The target is a flavoprotein domain-containing protein from Rothia.

Target sequence: MDEKISLDFHRIHLHITGSVNAALVPYWINWSRRIYHDLIVTASVTESACRFVSIDALKSLTDGKAWIDSWGSDYPIQVHEGLEKYTDVVAIFPASINTIMQLASGFTNTPMQMAIQLTRLPVSIARAFPGDNNIIEDKLNNLISKRDNIVISKEMPAYSLSKKSWGGSTGFYYPFVLQSLQDLISDLNI

Starting binder sequence: SKLEELKEMLEEIEEALAQVDELIMEAAEDDEEELDELMEIAFILVEQYMEVEEEIEEMEKKES

Predicted starting complex, target first:
């Protein structure tokens, strides 16, 4: 079912982290532009994700509102001064293991890490890694139990083209990310 | 060596993904068929990347 859901937000920021799934983000931004004409999409990309997705492609698809997540970059001043001035919601899309463990441990090593640690905006985590490690799962569960503005996006079954079979699941599916953010807004009554 | 060949394959896949990015940038915003074709190519490359990564990890385990 590709039915368009109603969104109570108008700006979404995609924080793109180090997974080969980052290579699929340009497709999803194009999809977002076709389906949600009034939704403003912006992006940040970690240095590790740059090997999988071009910053120039991201800038082309976001009207120039994409940047590399480093202190030396031209990131918007609102990332430092208050992320709510720049966007309505945040999606970590895809979320690498390293990104999640740093977030769960309180790290602020980059502008977006600091912004996400401090923000009260709705944040959705699109997992791009399997959920069969108990230490990782415990830290992730602890994070979301302490941060009522952070959710994990629902996973969908992943199909392997080389194996021609369904195997595993992925949280890297943009429509479920949008749904998780919409649900979170409703739960927070904002 | 085999490990070096696998790492070379990752670099080739990364270059191919960069070319797909360029094609997405050049595609008309409303050319859904072209964008869907590019997406299919990207999915294949991503899957191949993950398979090569897994093989590299297995070889590095054997060396530890």
């Amino acid at each position: 079912m590709d039915e368009k859901i109603s969104l109570d937000f108008h700006r979404i920021h995609l924080h793109i982290t180090g997974s080969v799934n980052a290579a699929l983000v340009p497709y999803w931004i194009n999809w977002s532009r076709r389906i949600y004409h009034d939704l403003i999409v912006t992006a940040s990309v970690t240095e590790s994700a740059c090997r999988f997705v071009s910053i120039d492609a991201l800038k082309s698809l976001t009207d120039g509102k994409a940047w590399i997540d480093s202190w030396g970059s031209d990131y918007p001043i609102q990332v430092h001064e208050g992320l709510e001035k720049y966007t309505d919601v945040v999606a970590i899309f895809p979320a690498s293991i390293n990104t999640i463990m740093q977030l769960a441990s309180g790290f602020t090593n980059t502008p977006m890490q600091m912004a996400i640690q401090l923000t009260r905006l709705p944040v959705s985590i699109a997992r791009a890694f399997p959920g069969d490690n108990n230490i990782i799962e415990d830290k992730l569960n602890n994070l979301i139990s302490k941060r009522d503005n952070i959710v994990i996006s629902k996973e969908m079954p992943a199909y392997s083209l080389s194996k021609k079979s369904w195997g595993g699941s992925t949280g890297f599916y943009y429509p479920f990310v949008l749904q998780s953010l919409q649900d979170l807004i409703s739960d927070l009554n904002i | 060596s085999k490990l070096e060949e696998l790492k070379e394959m990752l670099e080739e896949i990364e270059e191919a993904l960069a070319q797909v990015d360029e094609l997405i940038m050049e595609a008309a915003e409303d050319d859904e068929e072209e964008l869907d074709e590019l997406m299919e190519i990207a999915f294949i490359l991503v899957e191949q990347y993950m398979e090569v990564e897994e093989e590299i990890e297995e070889m590095e385990k054997k060396e530890s």

All structures and effects on binding described here are computational predictions, not laboratory measurements.

In the first design, E14R and D21Q together produce tighter predicted binding than the starting binder. Position 14, on helix 1, gives up a salt bridge with target R51. Nearby, D21 lies against target S54 and A57 and hydrogen-bonds to the S54 backbone, whereas Q21 reaches target P26 and V53 and bonds to the backbones of both F52 and S54. A longer, neutral amide plausibly suits these backbone groups, although neither mutation is tested alone. This design becomes the parent for subsequent mutations.

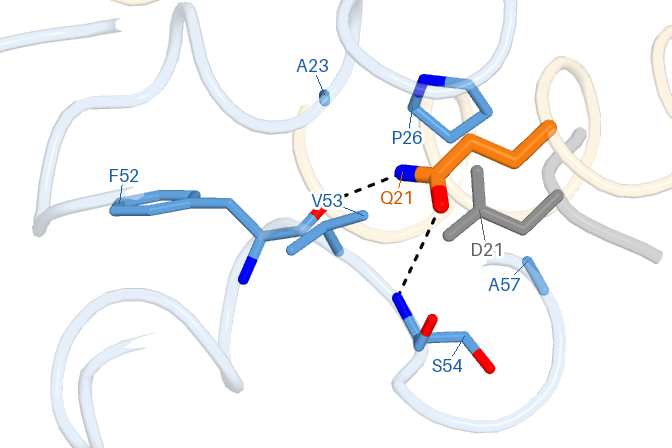
D21Q, with the old side chain in gray, the new one in orange and target residues, including P26, F52, V53 and S54, in blue. Dashes in these pictures mark polar contacts in a single prediction; the text goes by what most predictions agree on, which may be fewer bonds.

Relative to the parent, R14Y is predicted to disfavor complex formation. The arginine only grazes target R51 and F52, while the tyrosine rests against R51 and hydrogen-bonds to its backbone. These closer contacts do not explain the decline. R14 stays.

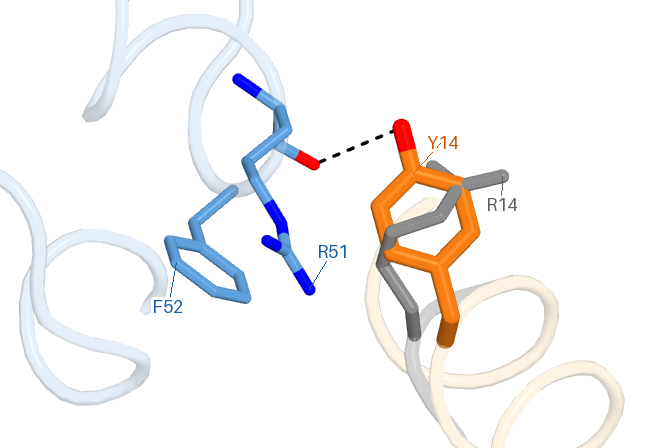
R14Y beside target R51 and F52.

Introducing Q21N and M39N lowers the predicted affinity. The shorter amide at position 21 loses the hydrogen bonds to the target F52 and S54 backbones and makes only glancing contacts. On helix 2, M39 lies against target Y27 and W28, but the smaller, polar N39 reaches only Y27. Either loss could contribute, and neither mutation is kept.

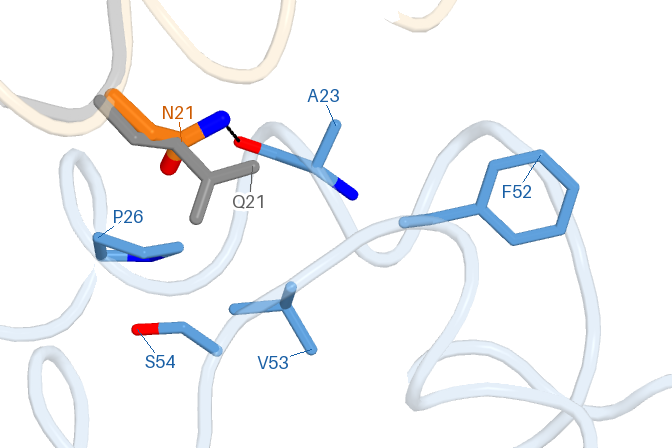
Q21N near target A23, P26, F52, V53 and S54.

K2R produces about the same modelled binding as the parent. The mutation preserves the positive charge at the start of helix 1, where neither side chain steadily touches the target. The parent is unchanged.

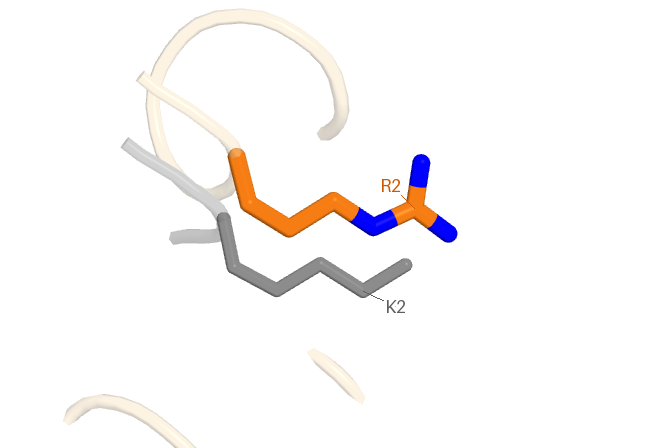
K2R, with no target residue close enough to be shown.

E22N is expected to favor complex formation. Neither residue at this helix 1 position makes steady contact with the target, although binder R14 now settles against target R51. Removing a negative charge may help indirectly, but the contacts offer no clear explanation. E22N is carried forward.

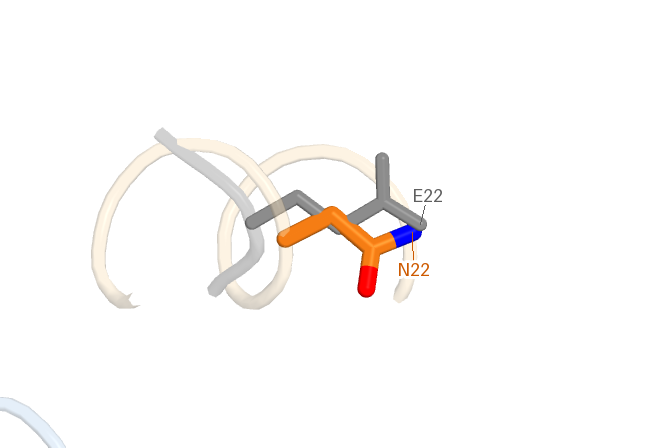
E22N, with no target residue near enough to be drawn.

Combining L17D, V46H and E47G sharply lowers the predicted affinity. In the parent, L17 meets target A23, V46 sits against target V20, N21 and L24, and E47 brushes target Y159 and S160. The mutant cannot be placed reliably on the target, so its contacts are unknown. Charged or polar groups probably suit this largely nonpolar surface poorly, and glycine may destabilize helix 2. The design is discarded.

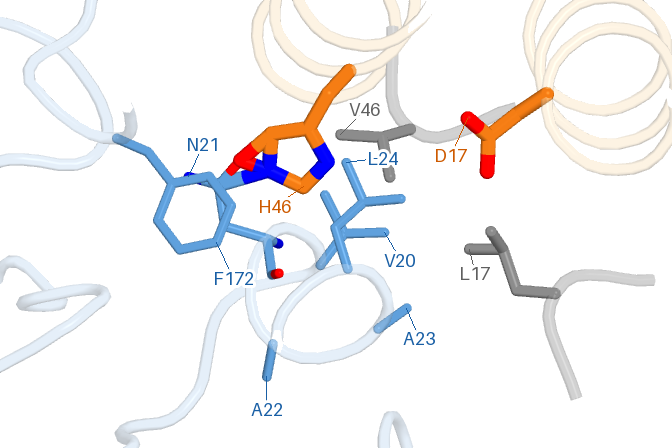
V46H and L17D near target V20, N21, A23 and L24.

A18K produces much tighter predicted binding than the parent. The alanine on helix 1 has no steady target contact, whereas the lysine extends along target F52, V53 and S54 and hydrogen-bonds to the C50 backbone. Its hydrocarbon stem can cover surface while its amine reaches a backbone carbonyl, which likely accounts for the gain. Binder I24 also gains contact with target Y27, and binder E47 bonds to target S160. This design is the new parent.

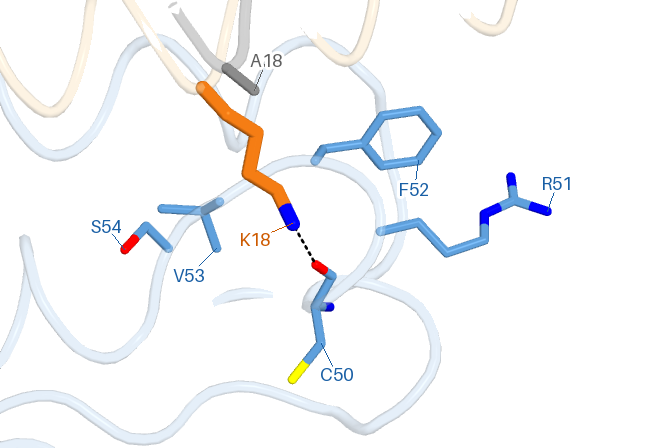
A18K alongside target C50, R51, F52, V53 and S54.

Relative to that parent, E29T is predicted to disfavor complex formation. E29, in the loop between the binder helices, forms a salt bridge with target R33, while T29 finds no steady partner. Binder I24, I44 and E47 also lose packing against target P26, L161 and S160, respectively. The ion pair seems useful in this setting, where nothing replaces it. E29 stays.

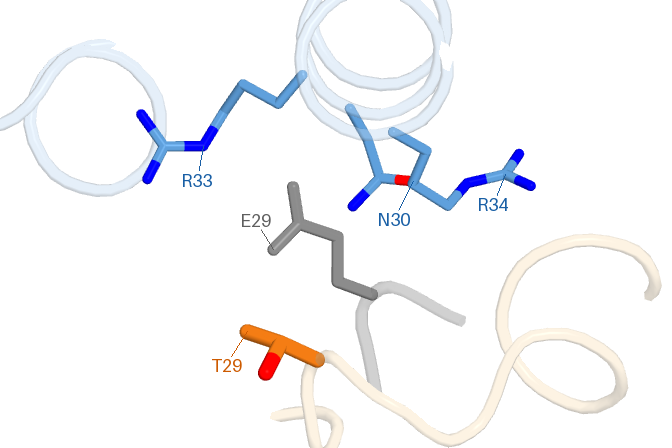
E29T near target N30, R33 and R34.

Introducing E32K leaves the predicted affinity about the same. E32, on helix 2, rests against target R34 and forms a salt bridge with it, whereas the lysine only skims target D2 and R34. Tolerance of a charge reversal suggests that this bridge contributes little. The mutation is not adopted.

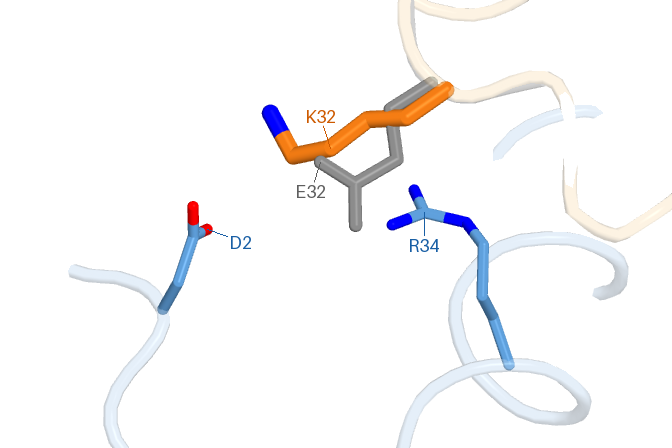
E32K near target D2 and R34.

V46L produces much looser modelled binding. The valine on helix 2 contacts target V20 and L24, and the leucine touches these and target N21. Contact with target L161 also passes from binder I44 to E47. These modest changes hardly explain so large a decline, but the site may lack room for a longer side chain. V46 is retained.

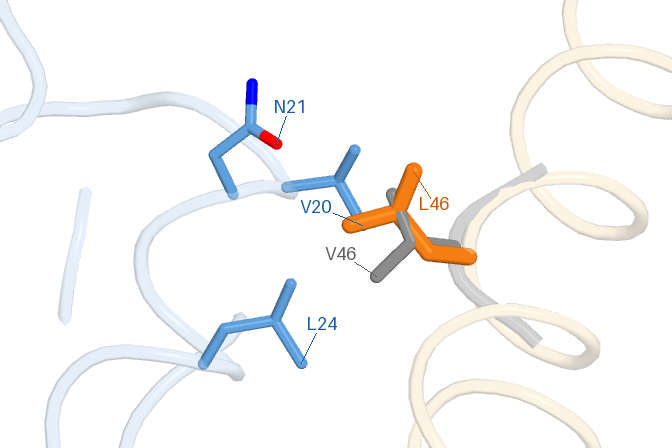
V46L against target V20, N21 and L24.

Together, M25A, A27T and E29T are expected to favor complex formation. M25 lies against target A57 and S60, while the smaller A25 meets A57 and L61. In the binder loop, position 27 goes from no steady contact to a backbone hydrogen bond with target N30. T29 again gives up the salt bridge to target R33, but now rests on R34 and makes a backbone hydrogen bond to it. Binder N22 and I24 also gain hydrogen bonds to target S54 and N30, respectively. Since E29T alone was unfavorable, the benefit appears to depend on its companions, perhaps because they let the loop sit closer. All three are carried forward.

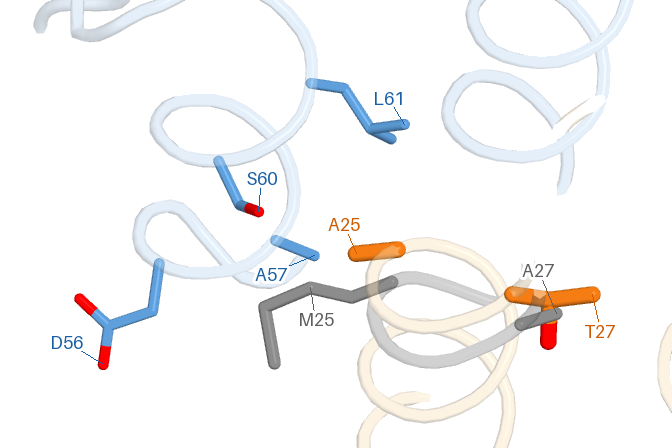
M25A and A27T, with target D56, A57, S60 and L61.

Introducing A42I and Y49F into helix 2 lowers the predicted affinity. A42 only grazes target L24, whereas I42 presses against A23 and L24, and binder M39 and V46 both lose contact with L24. F49 keeps the tyrosine's contacts with target V20 and F52. The isoleucine may crowd out its neighbors, though the missing hydroxyl could also matter. The parent stands.

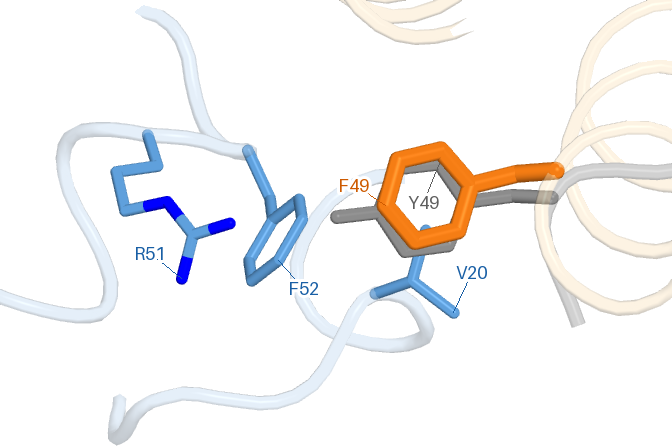
Y49F near target V20, R51 and F52.

R14I, T29Y and Y49W together produce much looser predicted binding. I14 avoids the like-charge approach to target R51 but loses the arginine's contact with F52. Y29 keeps the interactions with target R34 and adds H37, while W49 adds target R51 to V20 and F52. Binder Q21 gains a hydrogen bond to the target A23 backbone but loses packing against A23 and S54. The larger rings may disturb the fit, although no single mutation can be blamed. None is kept.

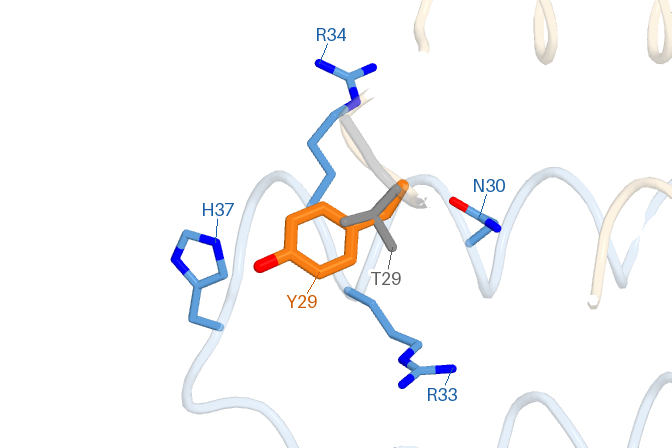
T29Y near target N30, R33, R34 and H37.

Relative to the parent, Q21Y is predicted to strongly disfavor complex formation. The tyrosine covers the same target residues plus A57, but trades the hydrogen bonds to the F52 and S54 backbones for a bond to the A23 backbone. The binder shifts, separating its K18 from target C50 and S54 and its R14 from target F52. The ring is probably too bulky here, and a new salt bridge between binder D36 and target R34 does not compensate. Q21 stays.

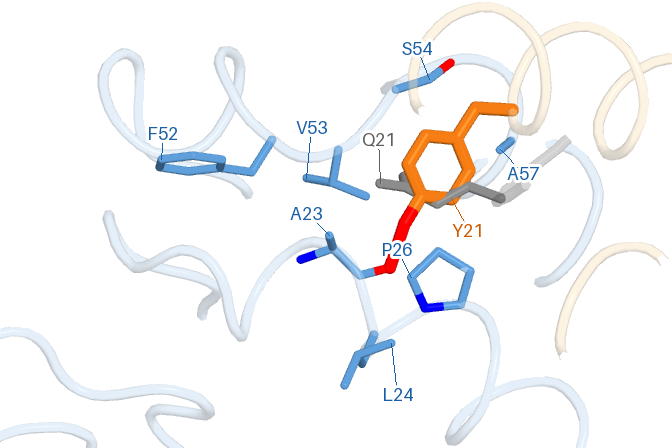
Q21Y among target A23, P26, F52, V53, S54 and A57.

Introducing E47D roughly preserves the predicted affinity. The shorter acid on helix 2 loses packing against target S160, but still touches L161 and hydrogen-bonds to the L161 and S162 backbones. Either carboxylate seems able to serve this segment. The parent keeps E47.

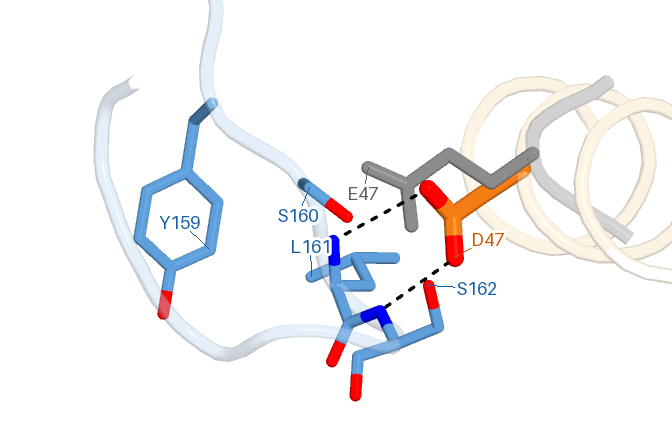
E47D beside target Y159, S160, L161 and S162.

L17V, N22W and T29Q together produce much looser modelled binding. V17 only brushes target A23, which the leucine contacts firmly. W22 exchanges a hydrogen bond to target S54 for contact with D56, A57 and S60. Q29 keeps the backbone bond to target R34 but leans on R33 instead, and binder T27 loses its bond to target N30. Any of these changes could loosen helix 1 or the loop. The design is set aside.

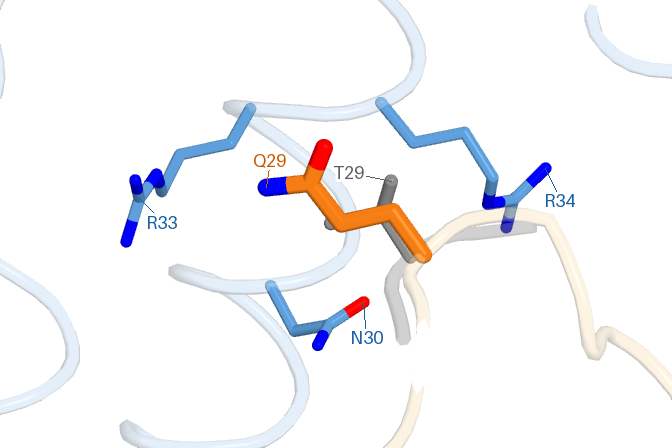
T29Q near target N30, R33 and R34.

The combination of Q21N, E32V and E47D is expected to leave complex formation essentially unaffected. Binder N21 loses the bond to the target F52 backbone, but this time bonds to the A23 and S54 backbones, suggesting that the shorter amide can work in some settings. V32 touches target R34 without a salt bridge, and D47 hydrogen-bonds to target S160 and S162. The parent is retained.

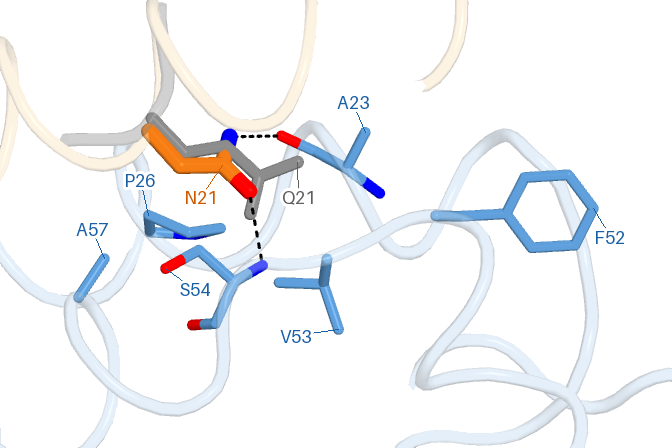
Q21N among target A23, P26, F52, V53 and S54.

Introducing E32Y and Y49E sharply lowers the predicted affinity. Y32 still contacts target R34 but loses the salt bridge. E49 makes no steady contact where the tyrosine covered target V20 and F52, and binder R14 and K18 lose their hold on target R51 and F52 and on the C50 backbone, respectively. Because position 32 tolerates other replacements, exchanging an aromatic ring for a charge at position 49 is the likelier cause. Neither mutation is kept.

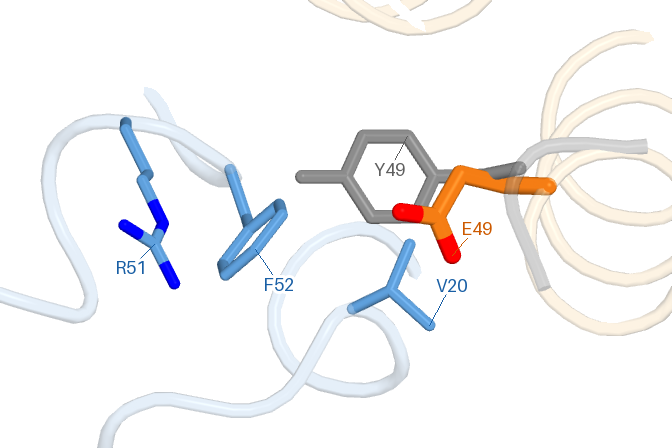
Y49E near target V20, R51 and F52.

The best design overall carries E14R, A18K, D21Q, E22N, M25A, A27T and E29T. It is predicted to bind much more tightly than the starting binder, with a confidently modelled interface.

Final binder sequence: SKLEELKEMLEEIREALKQVQNLIAETATDDEEELDELMEIAFILVEQYMEVEEEIEEMEKKES

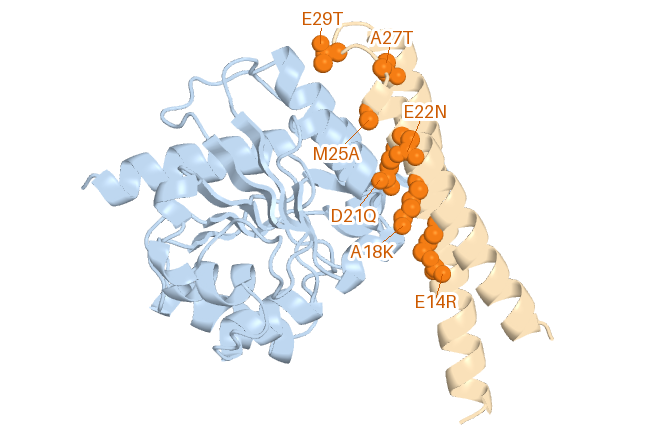
The final complex, with the target in pale blue, the binder in pale orange and side chains that differ from the start as orange spheres.

Against this target, the predictions favor a first helix that engages the backbone from target C50 to S54 through long, slender hydrogen-bonding side chains. Binder K18 is the clearest case, supported by an amide at position 21, preferably glutamine. Arginine is preferred to tyrosine at position 14, and asparagine to glutamate at 22. Binder A25, T27 and T29 are favored as a set, with the loop making backbone bonds to target N30 and R34.

The nonpolar surface around target V20, A23, L24, Y27 and F52 appears to need closely fitted hydrophobic partners, supplied by binder L17, I24, M39, V46, Y49 and M50. Of these, only V46 is tested in isolation. Either acid at binder position 47 suits target S160 to S162, and position 32 is permissive. The predictions argue against extra bulk at binder positions 21 and 46 and, less certainly, against enlarging position 42 or placing acids at 17 and 49. Added contact alone does not ensure better predicted binding, particularly when it displaces neighboring interactions.